# Antibody variants against a YdhG-like domain-containing protein

The target was a YdhG-like domain-containing protein from Alphaproteobacteria.

Target sequence: MDTNDIHDIDAAIKEIVDTLHPDARYLPKYGGEVIAPDPDSDKTFVGGIYAYDGYVSLELSKGATFDDPSARLEGKGKARRHLKFQSAQEVADKDAAFYLRQALADYL

Starting antibody Fv: VH: QVQLVQSGAEVKKPGSSVKVSCKASGGTYGTNVVHWVRQAPGQGLEWIGRINLSRGTTNYNQKFKGRATITADKSTSTAYMELSSLRSEDTAVYYCARLFFSRYKETYYWGQGTLVTVSS VL: QIQLTQSPSSLSASVGDRVTITCSASSSNFFLYWYQQKPGKAPKAWIYYTSSLQSGVPSRFSGSGSGTDYTLTISSLQPEDFATYYCQQGPGSSWTFGGGTKVEIK

In silico complex, binder last:
Amino acid sequence: MDTNDIHDIDAAIKEIVDTLHPDARYLPKYGGEVIAPDPDSDKTFVGGIYAYDGYVSLELSKGATFDDPSARLEGKGKARRHLKFQSAQEVADKDAAFYLRQALADYL
Amino acid sequence: QVQLVQSGAEVKKPGSSVKVSCKASGGTYGTNVVHWVRQAPGQGLEWIGRINLSRGTTNYNQKFKGRATITADKSTSTAYMELSSLRSEDTAVYYCARLFFSRYKETYYWGQGTLVTVSS
Amino acid sequence: QIQLTQSPSSLSASVGDRVTITCSASSSNFFLYWYQQKPGKAPKAWIYYTSSLQSGVPSRFSGSGSGTDYTLTISSLQPEDFATYYCQQGPGSSWTFGGGTKVEIK
């Protein structure tokens, strides 16, 4: 996966977040960026965007609580789940907007 | 179903101001963001700006900065767009748009439009 | 700020024709949206996320593209399809529209 693919996936995720909640911020943490939905808090996060070798991960801090009728969420943690993307088209194909609406529900 | 209801048509003189309202009804799941768009006769769509209904934060098309003021009343789910120092080229239909979603679908709903005519 | 250029600005076509409308962005864009507008009416959301049809949009419509170049295609034009179509740069915090393409009966 090249740098252009990573930038494209990052931008696709952020376009969805910005559409839903344009006051969201992206803060450098943990080797990527966390999604901070509260403009008055640097400590409240709903997830993050992390680039790895071969994919970009959208992490969802409370993903275990989400409706997931197509079983797209991955992860075995108590609360966290994620989606992996190898292209910007997969951000749409895996319906990231459906999960981001749930992650941002308290701010919609 | 979901409706965005706008205030009625207005006739204004050059140099005056107009304030258009947009109220949502019928929907259960809408985002807090309302966009304002205008369309001059025979012309395309032109974005004016947007507001977050909950926070009052705004973003404007640079063309309208200093003349457009977008405000909101969260308690009534109503957004307002005021345009000052009106000129004849501000004659247009003014629309509001807001994203609504159900569990499985999302779409932008548009208000019916408000014709603002600026003439001497 | 991104610029969107639609082509053509207008076209005349007959019922049953295949129609293609293009939208070119001045820089990379990841999602493009399309609206249909009939005279005297508000725009209707038509295609979102470049290729996803809104509910109730007939399957003869399709959207495609990536990067800077996007298309809306009508495989077999019907009388109710005569309208103006607008592309929009994906719906983030600010919006940009293309200039529109008017599809008229020949």

All structures and outcomes here were computed by a structure prediction model, and none was confirmed by experiment.

## CDR-H2 and the target loop

The first candidate, H:R50L, greatly improved predicted binding. (H: and L: mark the heavy and light chains, each numbered sequentially, and unprefixed residues are the target's.) The arginine had rested against P22, in a target loop, whereas the leucine made no lasting contact. Elsewhere, H:R55 gained a salt bridge to D23 and H:F101 reached L20, while H:T57 stopped packing against D23. The benefit was probably indirect: removing a long, charged side chain from beside a nonpolar proline may have let the surrounding residues settle. This variant became the parent sequence, the base for further swaps.

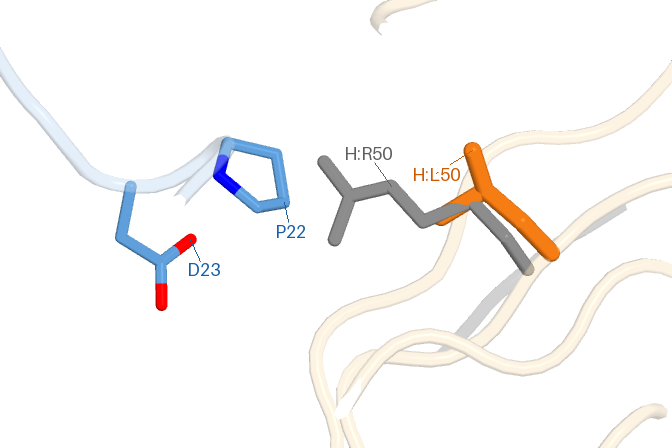
H:R50L near P22 and D23, with the old side chain gray, the new one orange and target residues blue. Here and below, any dashes link polar atoms that lie close in one sampled model; only those that persist from model to model count as bonds in the text.

H:N52T + H:R55H + H:E106Y was predicted to be very harmful. In the parent sequence, H:N52 hydrogen-bonded to D23, and H:R55 formed salt bridges with D23 and D40 while lying against P39. H:E106, in CDR-H3, only grazed L20, A97 and R101. The variant could not be placed reliably on the target, so its contacts were unknown. A shorter threonine and a mostly neutral histidine would plausibly serve the aspartates less well, but the three effects could not be separated.

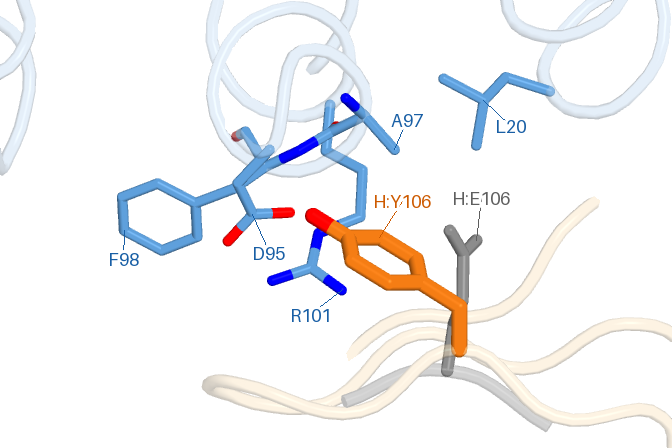
H:E106Y in superposition, beside L20, D95, A97, F98 and R101.

## The heavy chain around L20

With H:F101H, predicted binding was sharply reduced. This CDR-H3 phenylalanine had packed against L20, R101 and L108, and the histidine variant gave no trustworthy pose. Two leucines and the aliphatic stem of an arginine make a largely greasy surface, which probably offered little to a polar imidazole ring.

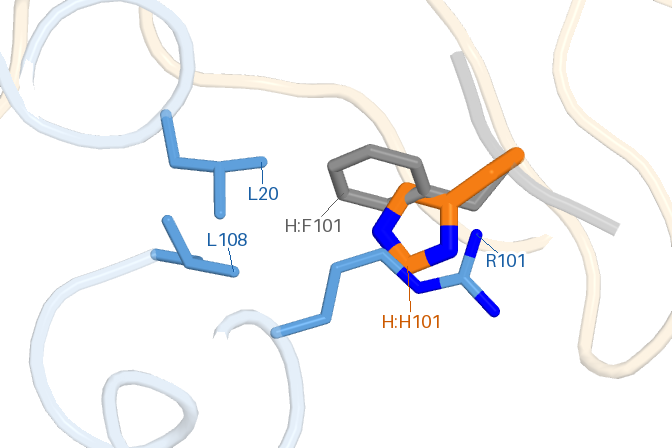
H:F101H in superposition, beside L20, R101 and L108.

The CDR-H1 swap H:T31L also reduced predicted binding by a large margin. The threonine had sat against L20, and with leucine the complex was too uncertain to interpret. Pairing two leucines looks reasonable chemically, but the larger side chain may not have fitted, or the loop may have depended on threonine for its shape.

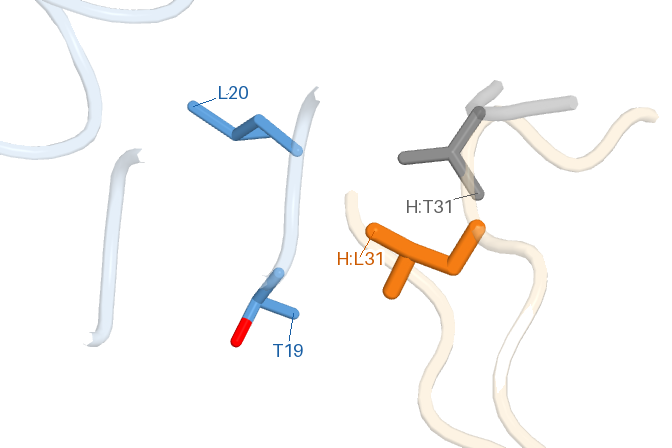
H:T31L next to T19 and L20.

H:F101V was predicted to be helpful and joined the parent sequence. Valine kept all three partners of the phenylalanine: L20, R101 and L108. Around it, H:N32 and H:S54 gained hydrogen bonds to D23 and H:L99 came against T19, while H:T31 left L20 and H:R55 gave up P39 and D40. Taken with the histidine result, this suggested that the site favored a nonpolar side chain but needed no ring, and that a compact one let the heavy chain seat better around D23.

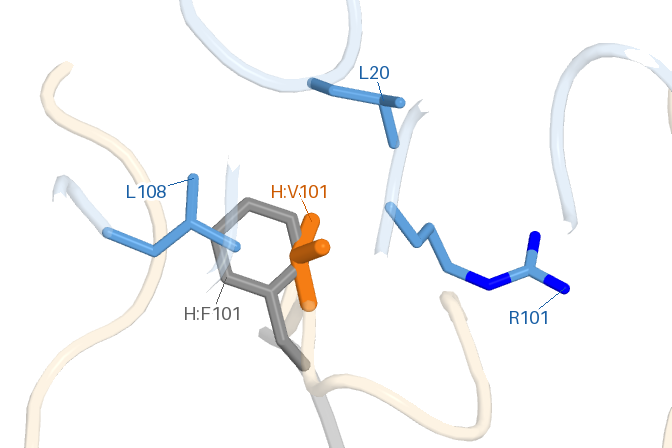
H:F101V in superposition, among L20, R101 and L108.

## The charged stretch of CDR-H3, with CDR-L1

The candidate H:R103K + H:K105S + H:E106D reduced predicted binding. H:R103 had packed against Q102 and hydrogen-bonded to it, whereas the lysine made a salt bridge to D67 and a backbone hydrogen bond with R101. Position H:105 only brushed R101 with either side chain. The aspartate at H:106 kept the glutamate's salt bridge to R101 but leaned on that arginine in place of L20, and H:N32 lost its hydrogen bond to D23. The added salt bridge was evidently not enough, though this candidate alone could not show which swap was costly.

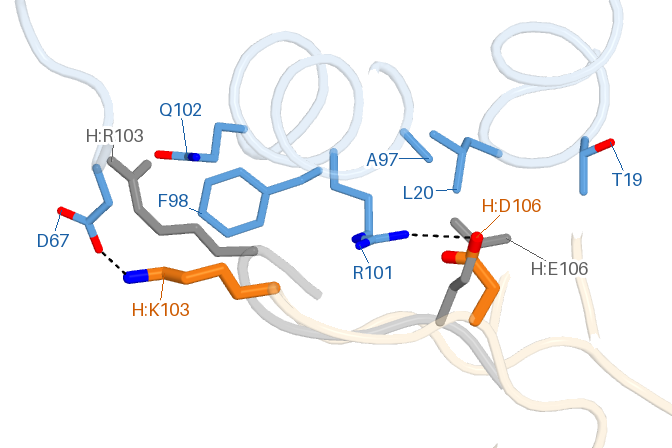
H:R103K and H:E106D, with target residues including L20, D67, R101 and Q102.

Predicted binding was greatly reduced by H:R103Q + H:Y104Q + L:F31H. Beforehand, H:R103 had engaged Q102, H:Y104 had lain just within reach of D67 and R101, and L:F31 had nestled among A12, E15, I16 and A92. No dependable arrangement emerged for the variant. Putting histidine on that mostly nonpolar helical surface was a plausible cause, echoing H:F101H, but either glutamine could have contributed.

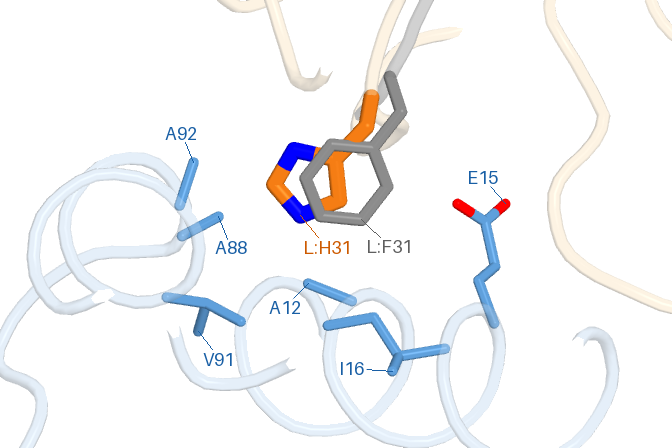
L:F31H among A12, E15, I16, A88, V91 and A92.

On its own, H:E106D was predicted to be harmful. Like the glutamate, the aspartate touched L20 and formed a salt bridge to R101, and it also packed against that arginine, so the contacts did not explain the loss. Being one methylene shorter, it may have held the charge pair in poorer geometry. This swap could have accounted for the decline of the earlier triple that contained it.

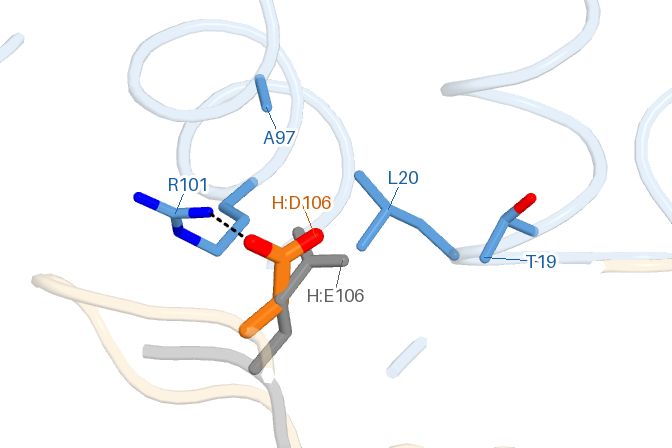
H:E106D beside T19, L20, A97 and R101.

H:R103K alone left predicted binding essentially unchanged, and the parent sequence stayed as it was. Lysine lost the hydrogen bond to Q102 but still lay against that residue, adding contact with D67 and a backbone hydrogen bond with R101. The two long, positive side chains appeared to offer roughly equivalent interactions.

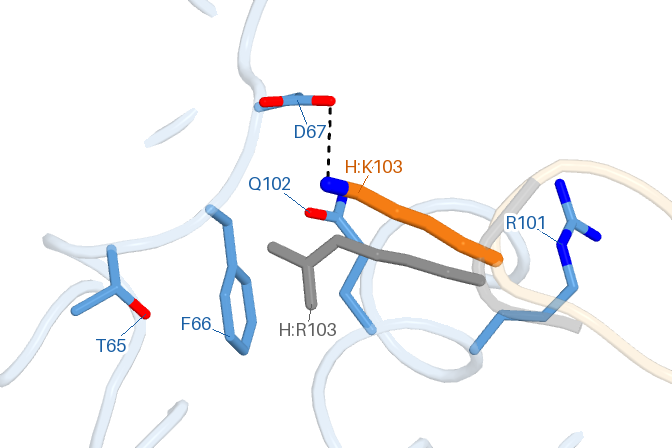
H:R103K near T65, F66, D67, R101 and Q102.

H:K105T was predicted to be harmless, but brought no gain and was not kept. Lysine and threonine each merely skimmed R101, which suggested that neither length nor positive charge mattered much here.

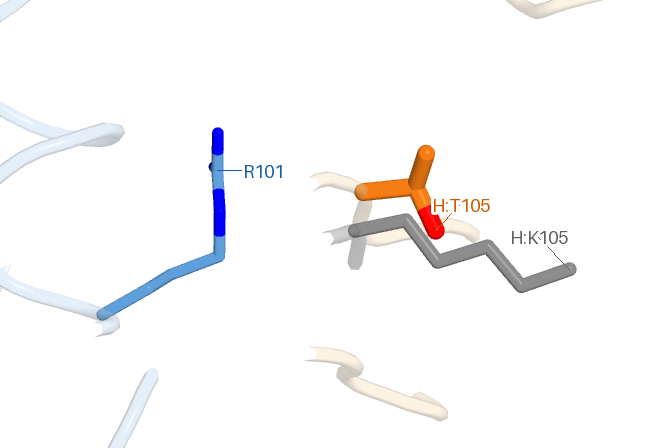
H:K105T alongside R101.

The combination H:R103K + H:K105S + L:N29V improved predicted binding, and all three swaps entered the parent sequence. H:K103 rested on Q102 without the arginine's hydrogen bond, H:S105 stayed at the fringe of R101, and L:V29 lost the asparagine's faint contact with E15. These contacts offered no clear reason for the gain. The neutral single swaps at H:103 and H:105 pointed toward L:N29V, perhaps acting through the shape of CDR-L1, but neither it nor the serine was tested alone.

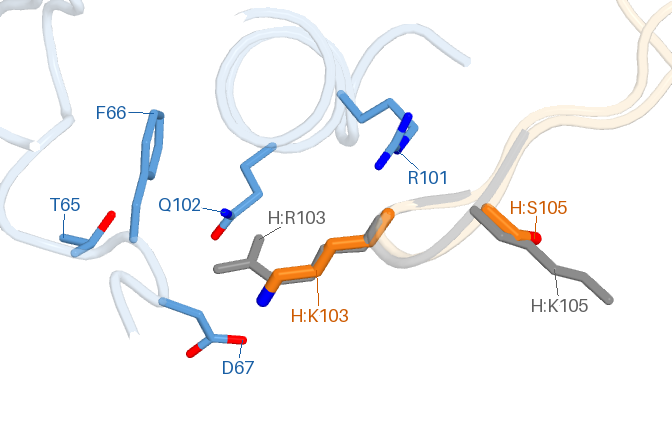
H:R103K and H:K105S near T65, F66, D67, R101 and Q102.

Repeated on this new parent sequence, H:E106D strongly reduced predicted binding. The L20 contact and the R101 salt bridge again survived, while in the other chain L:F30 lost its contact with A88. The shorter side chain may have kept its salt bridge at the price of a small shift in the whole Fv. Glutamate had now been preferred in two backgrounds.

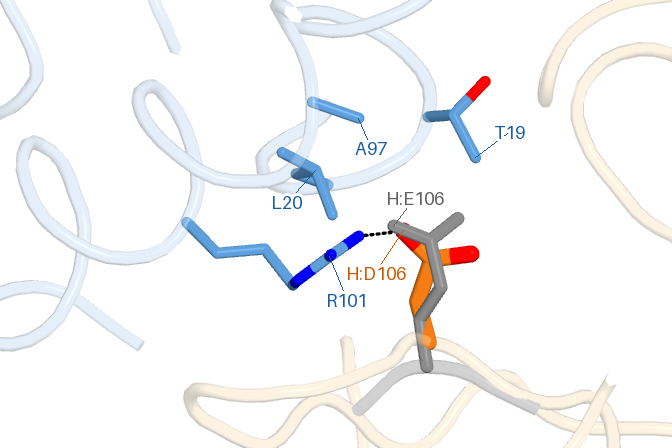
H:E106D with T19, L20, A97 and R101 around it.

## The light-chain loops and the R101 salt bridge

In CDR-L3, L:P91K was predicted to be helpful and was carried forward. Proline had made glancing contact with E15 and T19, and lysine only grazed E15, while H:K103 picked up a contact with A105. A positive charge near E15 or a more flexible loop could have helped, but no salt bridge appeared there and the cause remained uncertain.

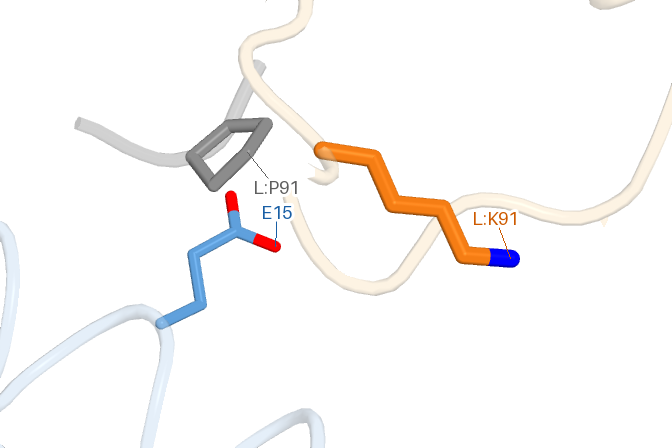
L:P91K in superposition, near E15.

Predicted binding was reduced with L:F30L. The phenylalanine had covered D8, A11, A12 and A88, and leucine kept the first three but exchanged A88 for E15. L:F31 gained contact with V91 and L:Y33 a hydrogen bond to E15. In the heavy chain, however, H:R55 lost its packing against D23 and its hydrogen bond to that residue's backbone, and H:K103 left A105. The broad ring may have spanned the two helical segments in a way that also kept the heavy chain well placed.

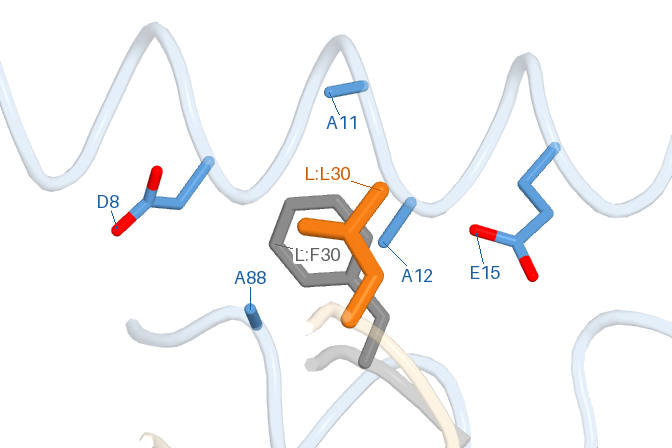
L:F30L beside D8, A11, A12, E15 and A88.

H:E106W was predicted to be severely harmful. The salt bridge to R101 disappeared, and the tryptophan scarcely reached T19 and R101. H:S102 and H:K103 gained backbone hydrogen bonds with R101, but packing was lost between H:T31 and P22, H:K103 and A105, and H:Y104 and D67. A bulky neutral ring apparently could not replace the charge pair, and it may have displaced its neighbors.

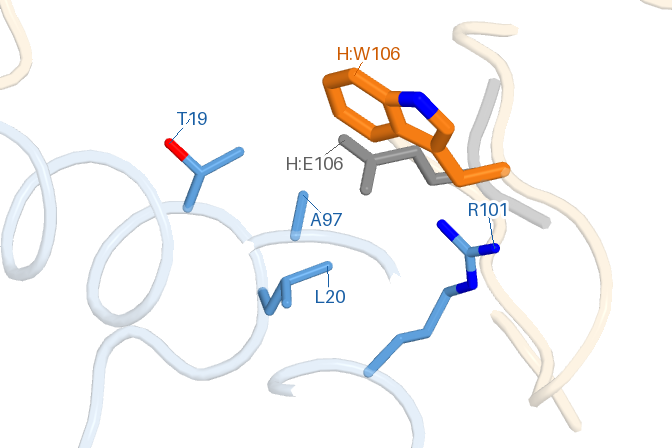
H:E106W near T19, L20, A97 and R101.

## The interface as a whole

The best candidate carried H:R50L + H:F101V + H:R103K + H:K105S + L:N29V + L:P91K. Its interface was modelled with confidence, and its predicted binding was greatly improved over that of the starting Fv.

Final sequence: VH: QVQLVQSGAEVKKPGSSVKVSCKASGGTYGTNVVHWVRQAPGQGLEWIGLINLSRGTTNYNQKFKGRATITADKSTSTAYMELSSLRSEDTAVYYCARLFVSKYSETYYWGQGTLVTVSS VL: QIQLTQSPSSLSASVGDRVTITCSASSSVFFLYWYQQKPGKAPKAWIYYTSSLQSGVPSRFSGSGSGTDYTLTISSLQPEDFATYYCQQGKGSSWTFGGGTKVEIK

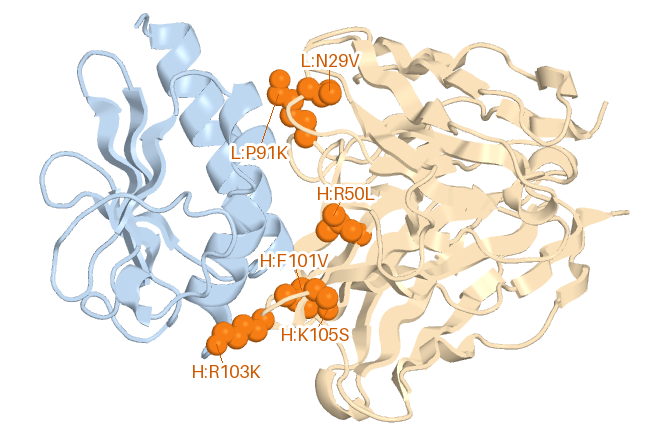
The whole final complex, with the target pale blue, the binder pale orange and side chains that differ from the start as orange spheres.

On the target's helices, the predictions favored nonpolar side chains matched in size to each site. That meant a compact valine at H:101 against L20, R101 and the adjoining L108, and phenylalanines at L:30 and L:31 over the alanine-rich surface around A12. They also favored two polar anchors: a glutamate at H:106 paired with R101, and hydrogen-bond donors at H:32, H:52, H:54 and H:55 gathered around D23. Leucine was preferred to arginine at H:50, near P22, and lysine to proline at L:91. H:103 accepted either arginine or lysine beside Q102, and H:105 tolerated small polar residues.

The predictions argued against histidine at H:101, leucine at H:31 or L:30, and either shortening the H:106 glutamate or replacing it with a large aromatic ring. They also favored leaving H:N52, H:R55 and L:F31 in place, although those were changed only together with other swaps.